# Reading an Interface, One Replacement at a Time

The target is a Peptidase C39-like domain-containing protein from Trueperella.

Target sequence: MNLSAILARLAPPVVTPIQFSWPQDYVAEDWFTDDAEGEPLTVGGRLLRQSSPRTCGAMVAVVSRMLMEEDFRARLRNVHDVEAGLYRDLRRDAVGPISWPACLGTPPWRLAHMLSAHAQRWPGVPAVSYRSIPVDTGTDSGKAILQWIWHAVGVGLPVPLYTGGDIRGGLSHAVPRHVVLALPATDDTPELSIYDPGTGHVYRVPIFSMAQRSTPLPAFGHWTHLAWAVLPQPIRSHHD

Starting binder sequence: MESEETIAIMLLILGSLPDYEIYEEDKEEFFKIIKEYKKTKDKKKKYELFLKFLKLASKYRPEFKLLIEKVKELYKKEEQ

In silico complex, binder last:
């Protein structure tokens, strides 16, 4: 059991399916490989690796922005300067005036807000917003979230994933420990390509393997539990 | 028990409670507890503040009583 399991019990998340087509000229395969058994993720020959143990969420934000904003990807020169700025911004005012603890990276809802802003800049993308959703893969609703992650990447949207452990390993394991990114799909297999900013590598993982909670996964940064998903949802139109 | 992880737990819990459901005096008390937790260096006082936070949160969501019991178990082990 961890904190996300407790929170998921209180109000099981409602996840609305998304349907859209990704713009024809957006094909992510040109800048990363879908052969993901520990393959490096590079841009311009440079490994995309977090600059410190605390910046995994910020680096996930950088890569997500690169996927959504072609101008940003094309003009990017100093990845770690952007990473550092986002790390600071993502921590600020996490709940009211209280900032997120620096040593624990970034809170899920701040990342969701940032990705929502980036998604709205991509031409031809349906209006979506990201929500941070606590996950307990021991429940039917938690397993359904795995299907929604796969759906989202299948339509070209990246999904940040927060990973951690079980409270039996101590209170420090009950919080999100690491952030990884499910990348846009390049095929129809029921597998995810998961980028770990801790290694700078991409791992292919069967979706059903993400429901297990006993074995450390390389795709989880060697954590055992999916704790939060940052999922895109359709924005409700004001006239509908 | 590590101070930064405990602050993160308190922020995750408080962020999960719908703002419109929480009485204003309880919102003020949550923030007061977190601020005092950050200032205090005494381990026993930190533990008491964290339990106070969880007890207040359990007023709104009784499932946090499970976390209270686990925290008491972990603290008892540290004293041994």
């Amino acid at each position: 059991m961890n904190l996300s399991a407790i929170l998921a019990r209180l109000a099981p998340p409602v996840v609305t399916p998304i349907q859209f087509s990704w713009p024809q000229d957006y094909v992510a395969e040109d800048w990363f490989t879908d052969d993901a058994e520990g393959e490096p993720l590079t841009v311009g020959g440079r490994l995309l690796r977090q600059s410190s143990p605390r910046t995994c969420g910020a680096m996930v934000a950088v890569v997500s922005r690169m996927l959504m904003e072609e101008d940003f990807r094309a003009r990017l020169r100093n990845v770690h300067d952007v990473e550092a700025g986002l790390y600071r911004d993502l921590r600020r005012d996490a709940v009211g005036p209280i900032s997120w603890p620096a040593c624990l990276g970034t809170p899920p809802w701040r990342l969701a807000h940032m990705l929502s802003a980036h998604a709205q800049r991509w031409p031809g993308v349906p209006a979506v917003s990201y929500r941070s959703i606590p996950v307990d893969t021991g429940t039917d609703s938690g397993k359904a979230i795995l299907q929604w992650i796969w759906h989202a990447v299948g339509v070209g949207l990246p999904v940040p994933l927060y990973t951690g452990g079980d409270i039996r390993g101590g209170l420090s394991h009950a919080v999100p420990r690491h952030v990884v990114l499910a990348l846009p799909a390049t095929d129809d297999t029921p597998e995810l390509s998961i980028y770990d900013p801790g290694t700078g590598h991409v791992y292919r993982v069967p979706i059903f393997s993400m429901a297990q909670r006993s074995t450390p996964l390389p795709a989880f940064g060697h954590w055992t539990h999916l704790a939060w998903a940052v999922l895109p949802q359709p924005i409700r139109s004001h006239h509908d | 028990m590590e101070s930064e992880e405990t602050i993160a737990i308190m922020l995750l819990i408080l962020g999960s409670l719908p703002d419109y459901e929480i009485y204003e005096e309880d919102k003020e008390e949550f923030f007061k507890i977190i601020k005092e937790y950050k200032k205090t260096k005494d381990k026993k006082k930190k533990y008491e503040l964290f339990l106070k936070f969880l007890k207040l949160a359990s007023k709104y969501r009784p499932e946090f009583k499970l976390l209270i019991e686990k925290v008491k178990e972990l603290y008892k082990k540290e004293e041994q």

Structures and outcomes here are computed, not measured: each reported effect rests on an interface score from a structure prediction model.

## Step 1

Is the variant with E to D at position 4, A to S at 8, L to A at 12 and E to M at 63 worth pursuing for binding?

No, it is predicted to bind far worse than the starting design, which stays the parent. In the parent, helix 1 sets E4 against the target's P101 and C103, A8 against W100, and L12 among L3, W100, W109 and W228; E63, on helix 4, meets L10. The variant gets no reliable placement, so its new contacts can't be read. Shrinking L12 to alanine may leave a hydrophobic site underfilled, but the four replacements aren't separated.

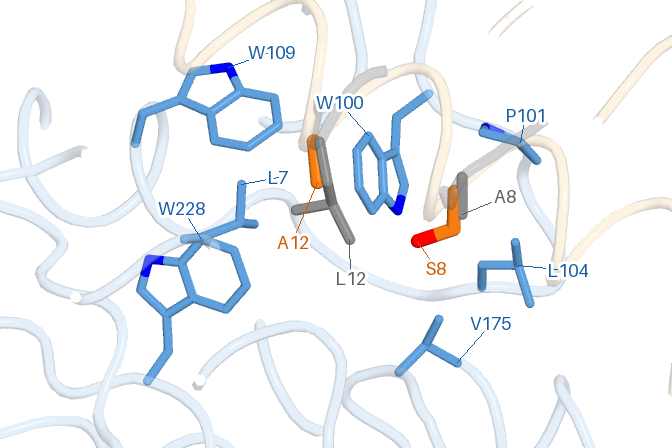
L to A at position 12 and A to S at position 8, with the old side chains gray, the new ones orange and target residues including W100, W109 and W228 blue. The close-ups each come from a single predicted structure, whose polar contacts are dashed; the description keeps to bonds found in a majority of the models.

## Step 2

Is pairing E to R at position 4 with E to K at position 63 harmful or helpful to the complex with the target?

Harmful, by a large predicted margin, so the parent is unchanged. Both replacements swap a negative side chain for a positive one. E4 lies against the target's P101 and C103, and E63 against L10, whose neighbor in sequence is R9. No dependable pose emerges for the variant. Bringing positive charge toward a target surface that already carries arginines is a plausible cause.

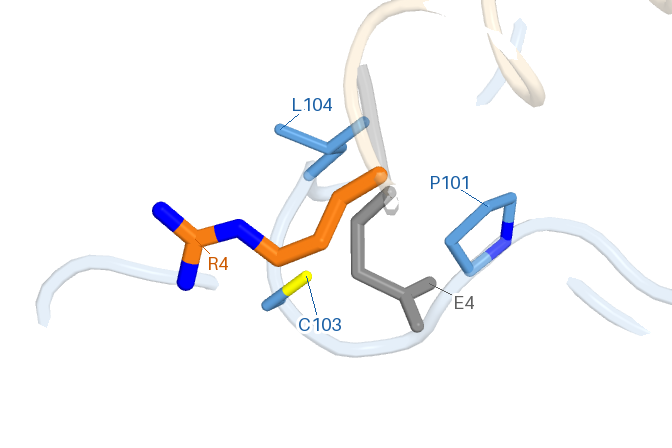
E to R at position 4, near the target's P101, C103 and L104.

## Step 3

Describe the change in predicted affinity resulting from L to I at position 11, L to M at 12, F to L at 31 and R to N at 61.

Predicted affinity falls steeply, and the parent stands. L11 touches the target's V95, I98 and W100; L12 sits among L3 and three tryptophans; F31, on helix 2, covers V95, G96, P97 and I98; R61, in a loop, rests on L10. The variant's pose is too uncertain to show what replaces these contacts. Three of the four new side chains are still hydrophobic, so greasiness alone doesn't settle the matter. Losing the aromatic ring at 31 is one candidate.

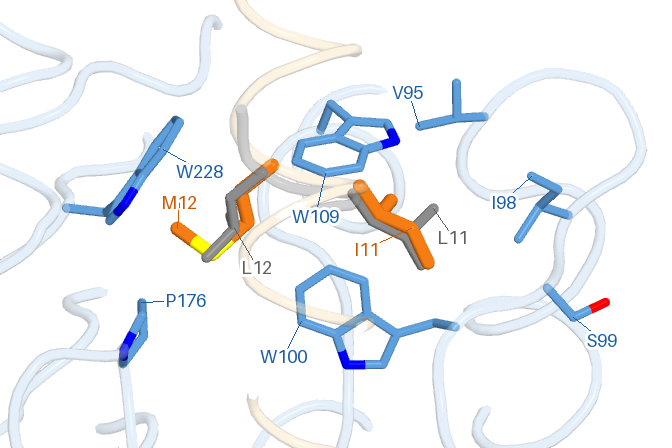
L to M at position 12 and L to I at position 11, near target residues including V95, I98, W100 and W109.

## Step 4

Does the binder bind the target better with E to D at position 4, L to T at 11, L to Q at 12 and R to N at 61?

No, it is predicted to do worse, though this time the pose is readable. The parent is kept. D4 and N61 hold the old contacts with P101, C103 and L10. Q12 keeps L3, W100 and W109, adds P176 and forms a hydrogen bond to W228. T11 keeps V95 and W100 and reaches W109, but loses I98. Threonine, smaller and more polar than leucine, may suit that hydrophobic patch poorly. A new salt bridge from the binder's E63 to the target's R9 doesn't rescue the group.

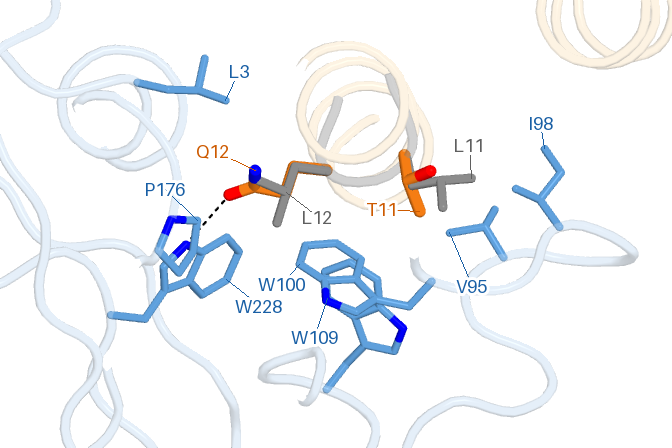
L to Q at position 12 and L to T at position 11, near target residues including I98, W100, W109 and W228.

## Step 5

If you tried L to I at position 17, F to Y at 31, F to L at 50 and L to I at 51 in the binder, what outcome for binding would you anticipate?

Essentially no change is predicted, and the parent remains. Positions 17 and 51 have no steady contact with the target, and F50 only grazes L171, a touch that L50 gives up. The replacement at the interface proper is Y31, which stays on P97 and I98 but lets go of V95 and G96. The binder's L67 now meets I6. Tyrosine keeps an aromatic ring in place, which may be why the group is tolerated.

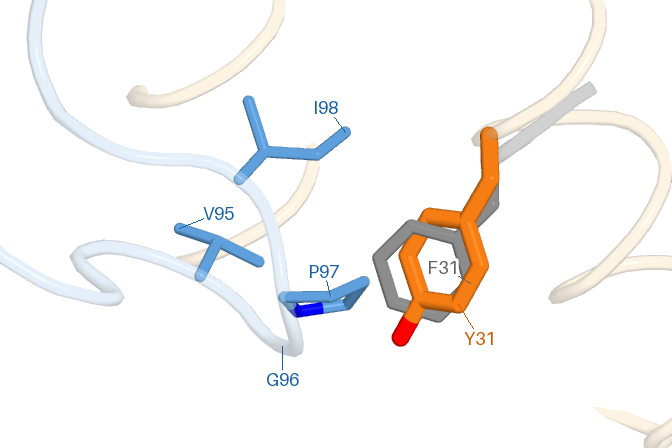
F to Y at position 31, near the target's V95, G96, P97 and I98.

## Step 6

Is the interaction with the target likely to be reinforced by L to M at position 12 together with L to M at position 74?

No, it is likely undermined, with a large predicted loss; the parent stays. L12 fills a site lined by the target's L3, W100, W109 and W228, while L74, on helix 4, covers L171. The variant has no trustworthy pose. Methionine is hydrophobic and close to leucine in size, so the contacts don't explain so severe a drop, nor show which position causes it.

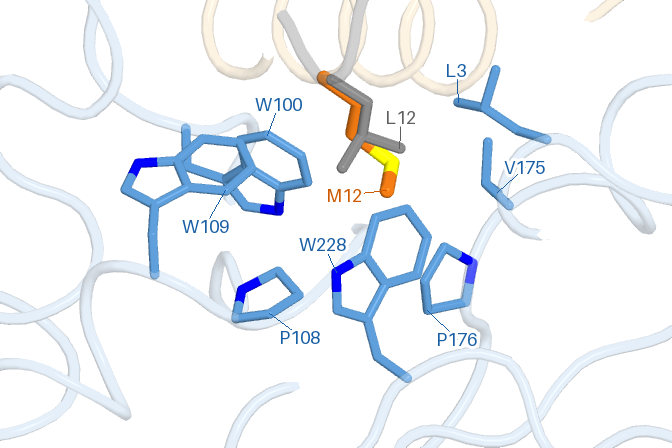
L to M at position 12, near target residues including L3, W100, W109 and W228.

## Step 7

Is the E to S variant at position 63 worth pursuing for binding?

Not for binding; its predicted strength is about the same, and the parent is retained. E63 leans on the target's L10 from helix 4, and the shorter S63 only skims it. Meanwhile the binder's L67 picks up I6. With just one replacement made, the reading is clean: in this parent, the glutamate's contact with L10 seems to contribute little.

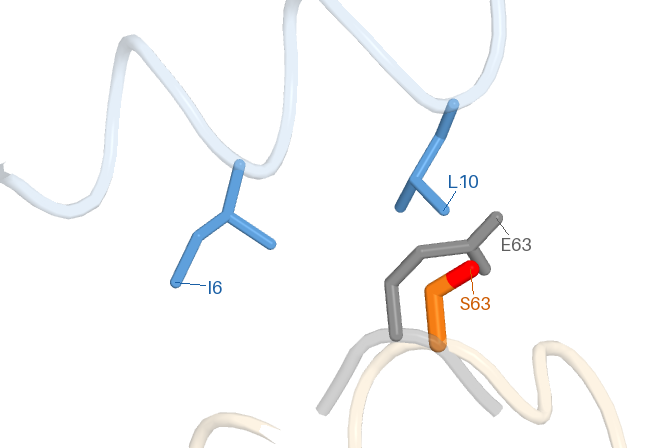
E to S at position 63, near the target's I6 and L10.

## Step 8

Is the set of E to M at position 4, E to R at 5, T to I at 6 and L to Y at 67 harmful or helpful to the complex with the target?

Harmful, and by a wide predicted margin, so the parent carries on. E5 touches the target's L104 and S172 and forms a salt bridge with R177. E4 rests on P101 and C103, T6 brushes L171, and L67 lightly meets L3, I6 and I167. The new pose is unreliable. Arginine at 5 would set like charge against R177, a likely contributor among four replacements.

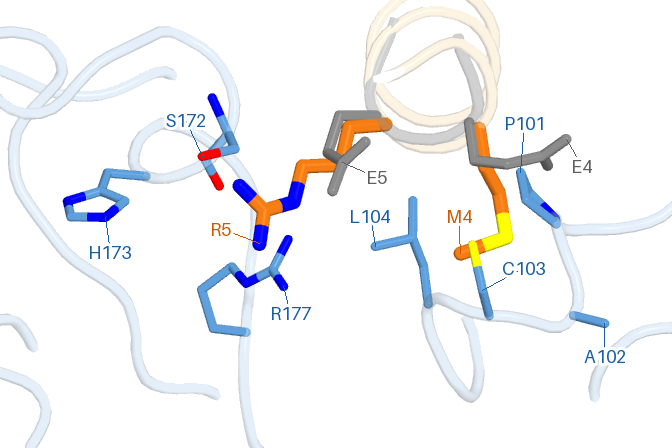
E to R at position 5 and E to M at position 4, laid onto the earlier design's pose near target residues including P101, C103 and R177.

## Step 9

Describe the change in predicted affinity resulting from K to M at position 38.

Predicted affinity rises, and this variant becomes the new parent. Position 38 is on helix 2, at the edge of the interface, where the lysine grazes the target's I98. The methionine does no more than that in the model, so the contacts explain the gain only weakly. An uncharged, hydrophobic side chain may simply be more at ease beside isoleucine.

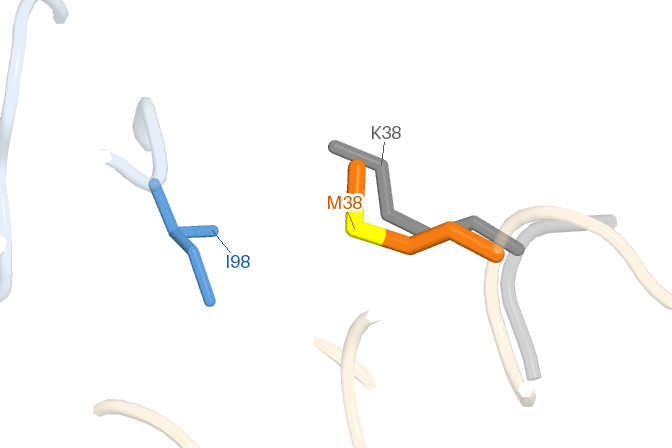
K to M at position 38, near the target's I98.

## Step 10

Does the binder bind the target better with A to S at position 8, L to Q at 12, G to V at 15 and L to E at 66?

Yes, better, according to the prediction, and all four replacements pass into the new parent. S8 keeps W100 but drops P101. Q12 holds L3, W100, W109 and W228, adds P176 and gains a hydrogen bond to W228. V15 reaches W109, where glycine touched nothing. On helix 4, E66 trades L66's contact with M1 for a salt bridge with R9, a sensible pairing of opposite charges. M38 now sits firmly on I98, although E5 loses L104 and I13 loses L3. The gain belongs to the group.

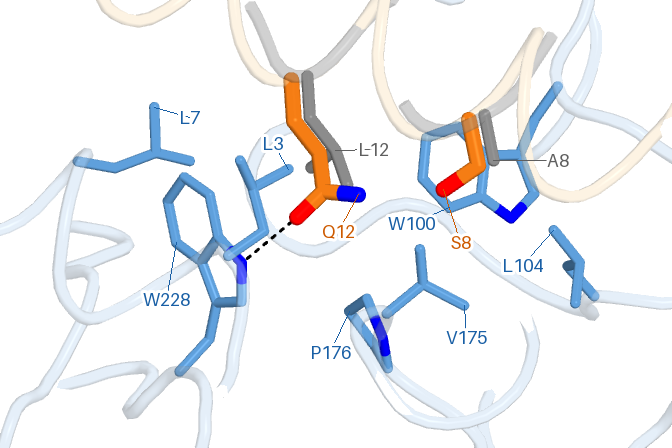
L to Q at position 12 and A to S at position 8, near target residues including W100, V175, P176 and W228.

## Step 11

If you tried E to D at position 2, I to T at 9, E to L at 63 and L to N at 67 in the binder, what outcome for binding would you anticipate?

A decline, and a large one by prediction; the parent from step 10 remains. I9, on helix 1, nestles against the target's L3, L171 and V175, and L67 meets I6. E2 and E63 make only light contacts. The variant can't be placed with confidence. Putting more polar side chains at 9 and 67, both facing hydrophobic residues, may be the trouble, but neither is tested alone.

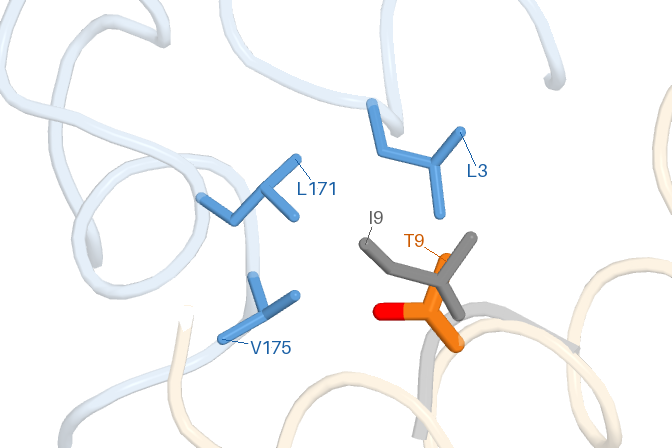
I to T at position 9, laid onto the earlier design's pose near the target's L3, L171 and V175.

## Step 12

Is the interaction with the target likely to be reinforced by R to H at position 61 and K to I at position 70?

Yes, it is likely reinforced, and the pair is carried into a new parent. H61 keeps the loop's contact with L10. I70, on helix 4, stays on I167 while giving up M1. S8 gains V175, whereas K35 loses I98 and L74 loses I167. Isoleucine matches the hydrophobic I167 better than a charged lysine would, which may help, though the pair isn't split.

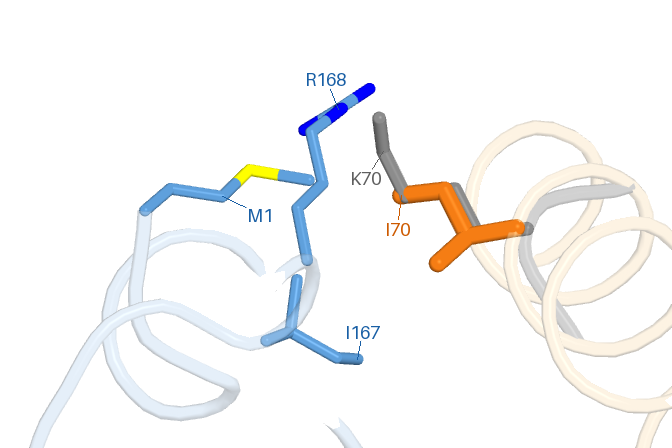
K to I at position 70, near the target's M1, I167 and R168.

## Step 13

Is the variant with E to M at position 4, E to R at 5, F to Y at 31 and V to P at 71 worth pursuing for binding?

No, it is predicted to bind far worse, and the parent holds. E5 now touches L171, S172 and V175 besides its salt bridge with R177; E4 sits on P101 and C103, F31 on V95, G96 and I98, and V71 just grazes L171. None of this can be traced in the variant, whose pose is unreliable. Proline tends to disrupt helices, so placing it within helix 4 could be costly, but the replacements at 4 and 5 also featured in step 8's decline.

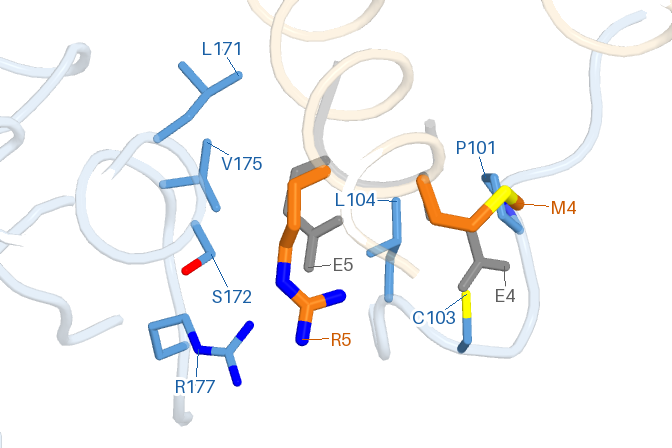
E to R at position 5 and E to M at position 4, near target residues including P101, C103, S172 and R177.

## Step 14

Is F to Y at position 31, made alone, harmful or helpful to the complex with the target?

Neither; it is predicted to be roughly neutral, and the parent keeps its phenylalanine. Y31 touches the same V95, G96 and I98 from helix 2. The ring is preserved, and the added hydroxyl appears to bring neither a clear benefit nor a clear cost.

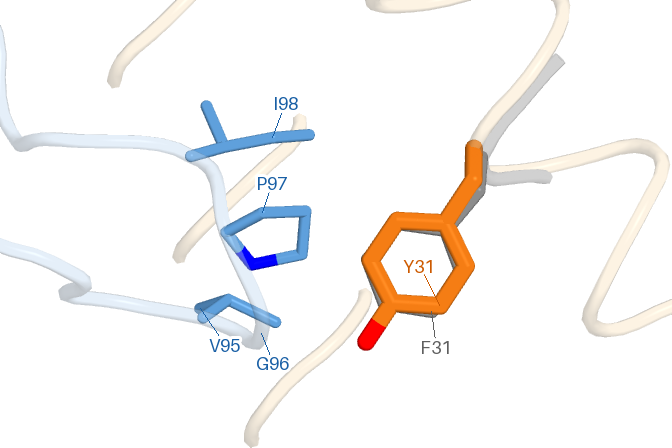
F to Y at position 31, near the target's V95, G96, P97 and I98.

## Step 15

Describe the change in predicted affinity resulting from E to Y at position 5, S to E at 8, E to D at 66 and L to Y at 74.

Predicted affinity falls sharply, so the parent is unchanged. Y5 forms a hydrogen bond to R177 and regains L104, but the salt bridge goes, along with L171 and V175. E8 keeps W100 and V175 and adds L104; Y74 keeps G170 and L171. D66 loses the target altogether, including the salt bridge with R9. Elsewhere, Q12 loses W100 and M38 loses I98. Giving up two charge pairings is a reasonable explanation for the group's result.

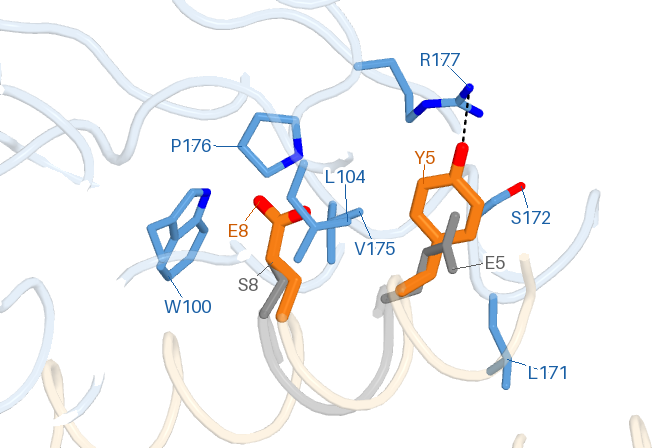
E to Y at position 5 and S to E at position 8, near target residues including W100, L104, V175 and R177.

## Step 16

Does the binder bind the target better with V to D at position 15?

No, it is predicted to bind worse, and the parent stays. D15 still touches W109 from helix 1, while the binder's M38 loses I98. As the only replacement, it can be judged directly: a charged side chain probably suits the broad, mostly hydrophobic face of tryptophan less well than valine does.

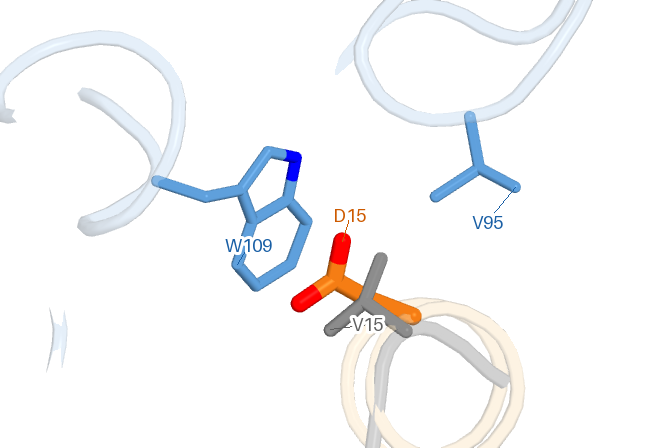
V to D at position 15, near the target's V95 and W109.

## Step 17

If you tried I to V at position 70 and L to G at position 74 in the binder, what outcome for binding would you anticipate?

A decline, by prediction, leaving the parent in place. V70 keeps I167, but G74 has no side chain with which to hold G170 and L171, and both contacts vanish. S8 also loses V175, I9 loses L171, and E66 loses M1. The empty space at 74 is the likelier cause, though the two replacements aren't tested apart.

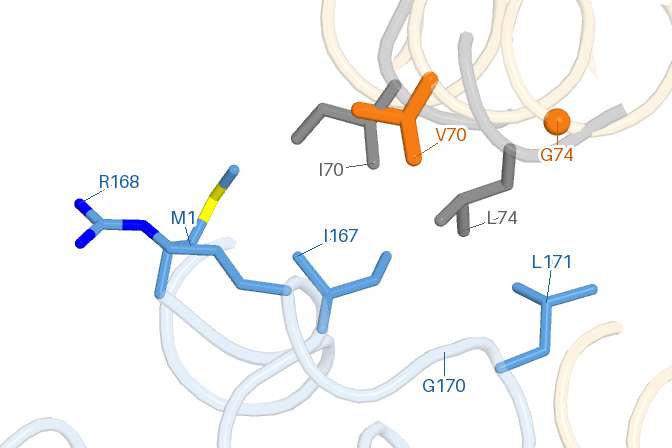
I to V at position 70 and L to G at position 74, near target residues including I167, G170 and L171.

## Step 18

Is the interaction with the target likely to be reinforced by L to A at position 11, F to S at 31, E to L at 63 and L to V at 67?

No, it is likely undermined, with a large predicted loss, and the parent is kept. A11 holds W100 and gains W109 but loses V95 and I98. S31 loses every contact it had, L63 adds I6 to R9, and V67 only grazes I6. Q12 also loses W100, L14 loses V95, and E66 loses its salt bridge with R9. Small side chains at 11 and 31 probably leave the hydrophobic V95 and I98 poorly covered.

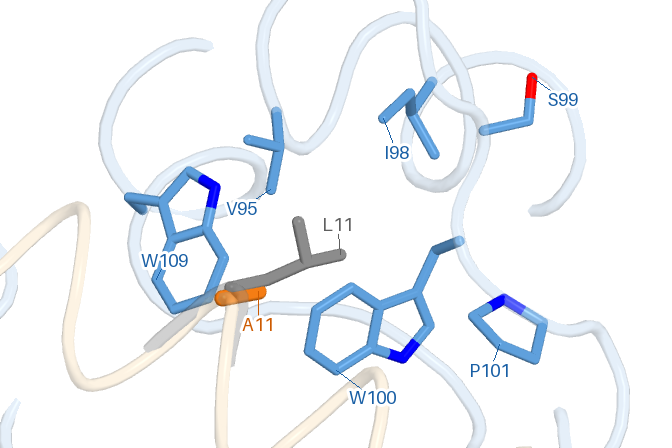
L to A at position 11, near target residues including V95, I98, W100 and W109.

## The best design and what the target wants

The best design overall is the parent formed at step 12. It carries M38, S8, Q12, V15, E66, H61 and I70, and is predicted to bind far better than the starting design.

Final binder sequence: MESEETISIMLQILVSLPDYEIYEEDKEEFFKIIKEYMKTKDKKKKYELFLKFLKLASKYHPEFKELIEIVKELYKKEEQ

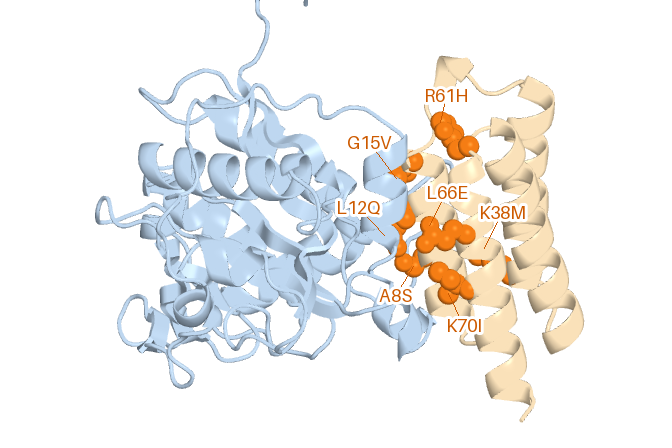
The whole final complex, with the target pale blue, the binder pale orange and the side chains that differ from the start shown as orange spheres.

The predictions favor a helix 1 that is mostly hydrophobic where it meets the target. I9 faces L3, L171 and V175, and L11 faces V95, I98 and W100; every group that altered either one did worse, though neither was tested alone. Position 12, among the tryptophans, is subtler. Glutamine belongs to one weaker group and one stronger one, while groups with alanine or methionine there fell badly. Position 15 favors valine over aspartate beside W109, a comparison made cleanly.

On helix 2, position 31 wants an aromatic ring over V95 and I98: phenylalanine and tyrosine are predicted to be equivalent, while groups with leucine or serine fared far worse. Methionine at 38 is favored over lysine near I98.

Charge matters where the target offers arginines. The predictions favor glutamate at 5 facing R177 and at 66 facing R9, and groups placing arginine at 5 fell sharply. Keeping E4 is prudent, since every group that changed it lost ground, but its own share is unknown. Position 63 is more forgiving: serine alone was neutral in the starting design.

On helix 4, hydrophobic side chains suit 70, against I167, and 74, against G170 and L171. Avoid glycine at 74, small or polar side chains at 11, and positive charge near R177. Where replacements came together, treat these lessons as leads to test one at a time.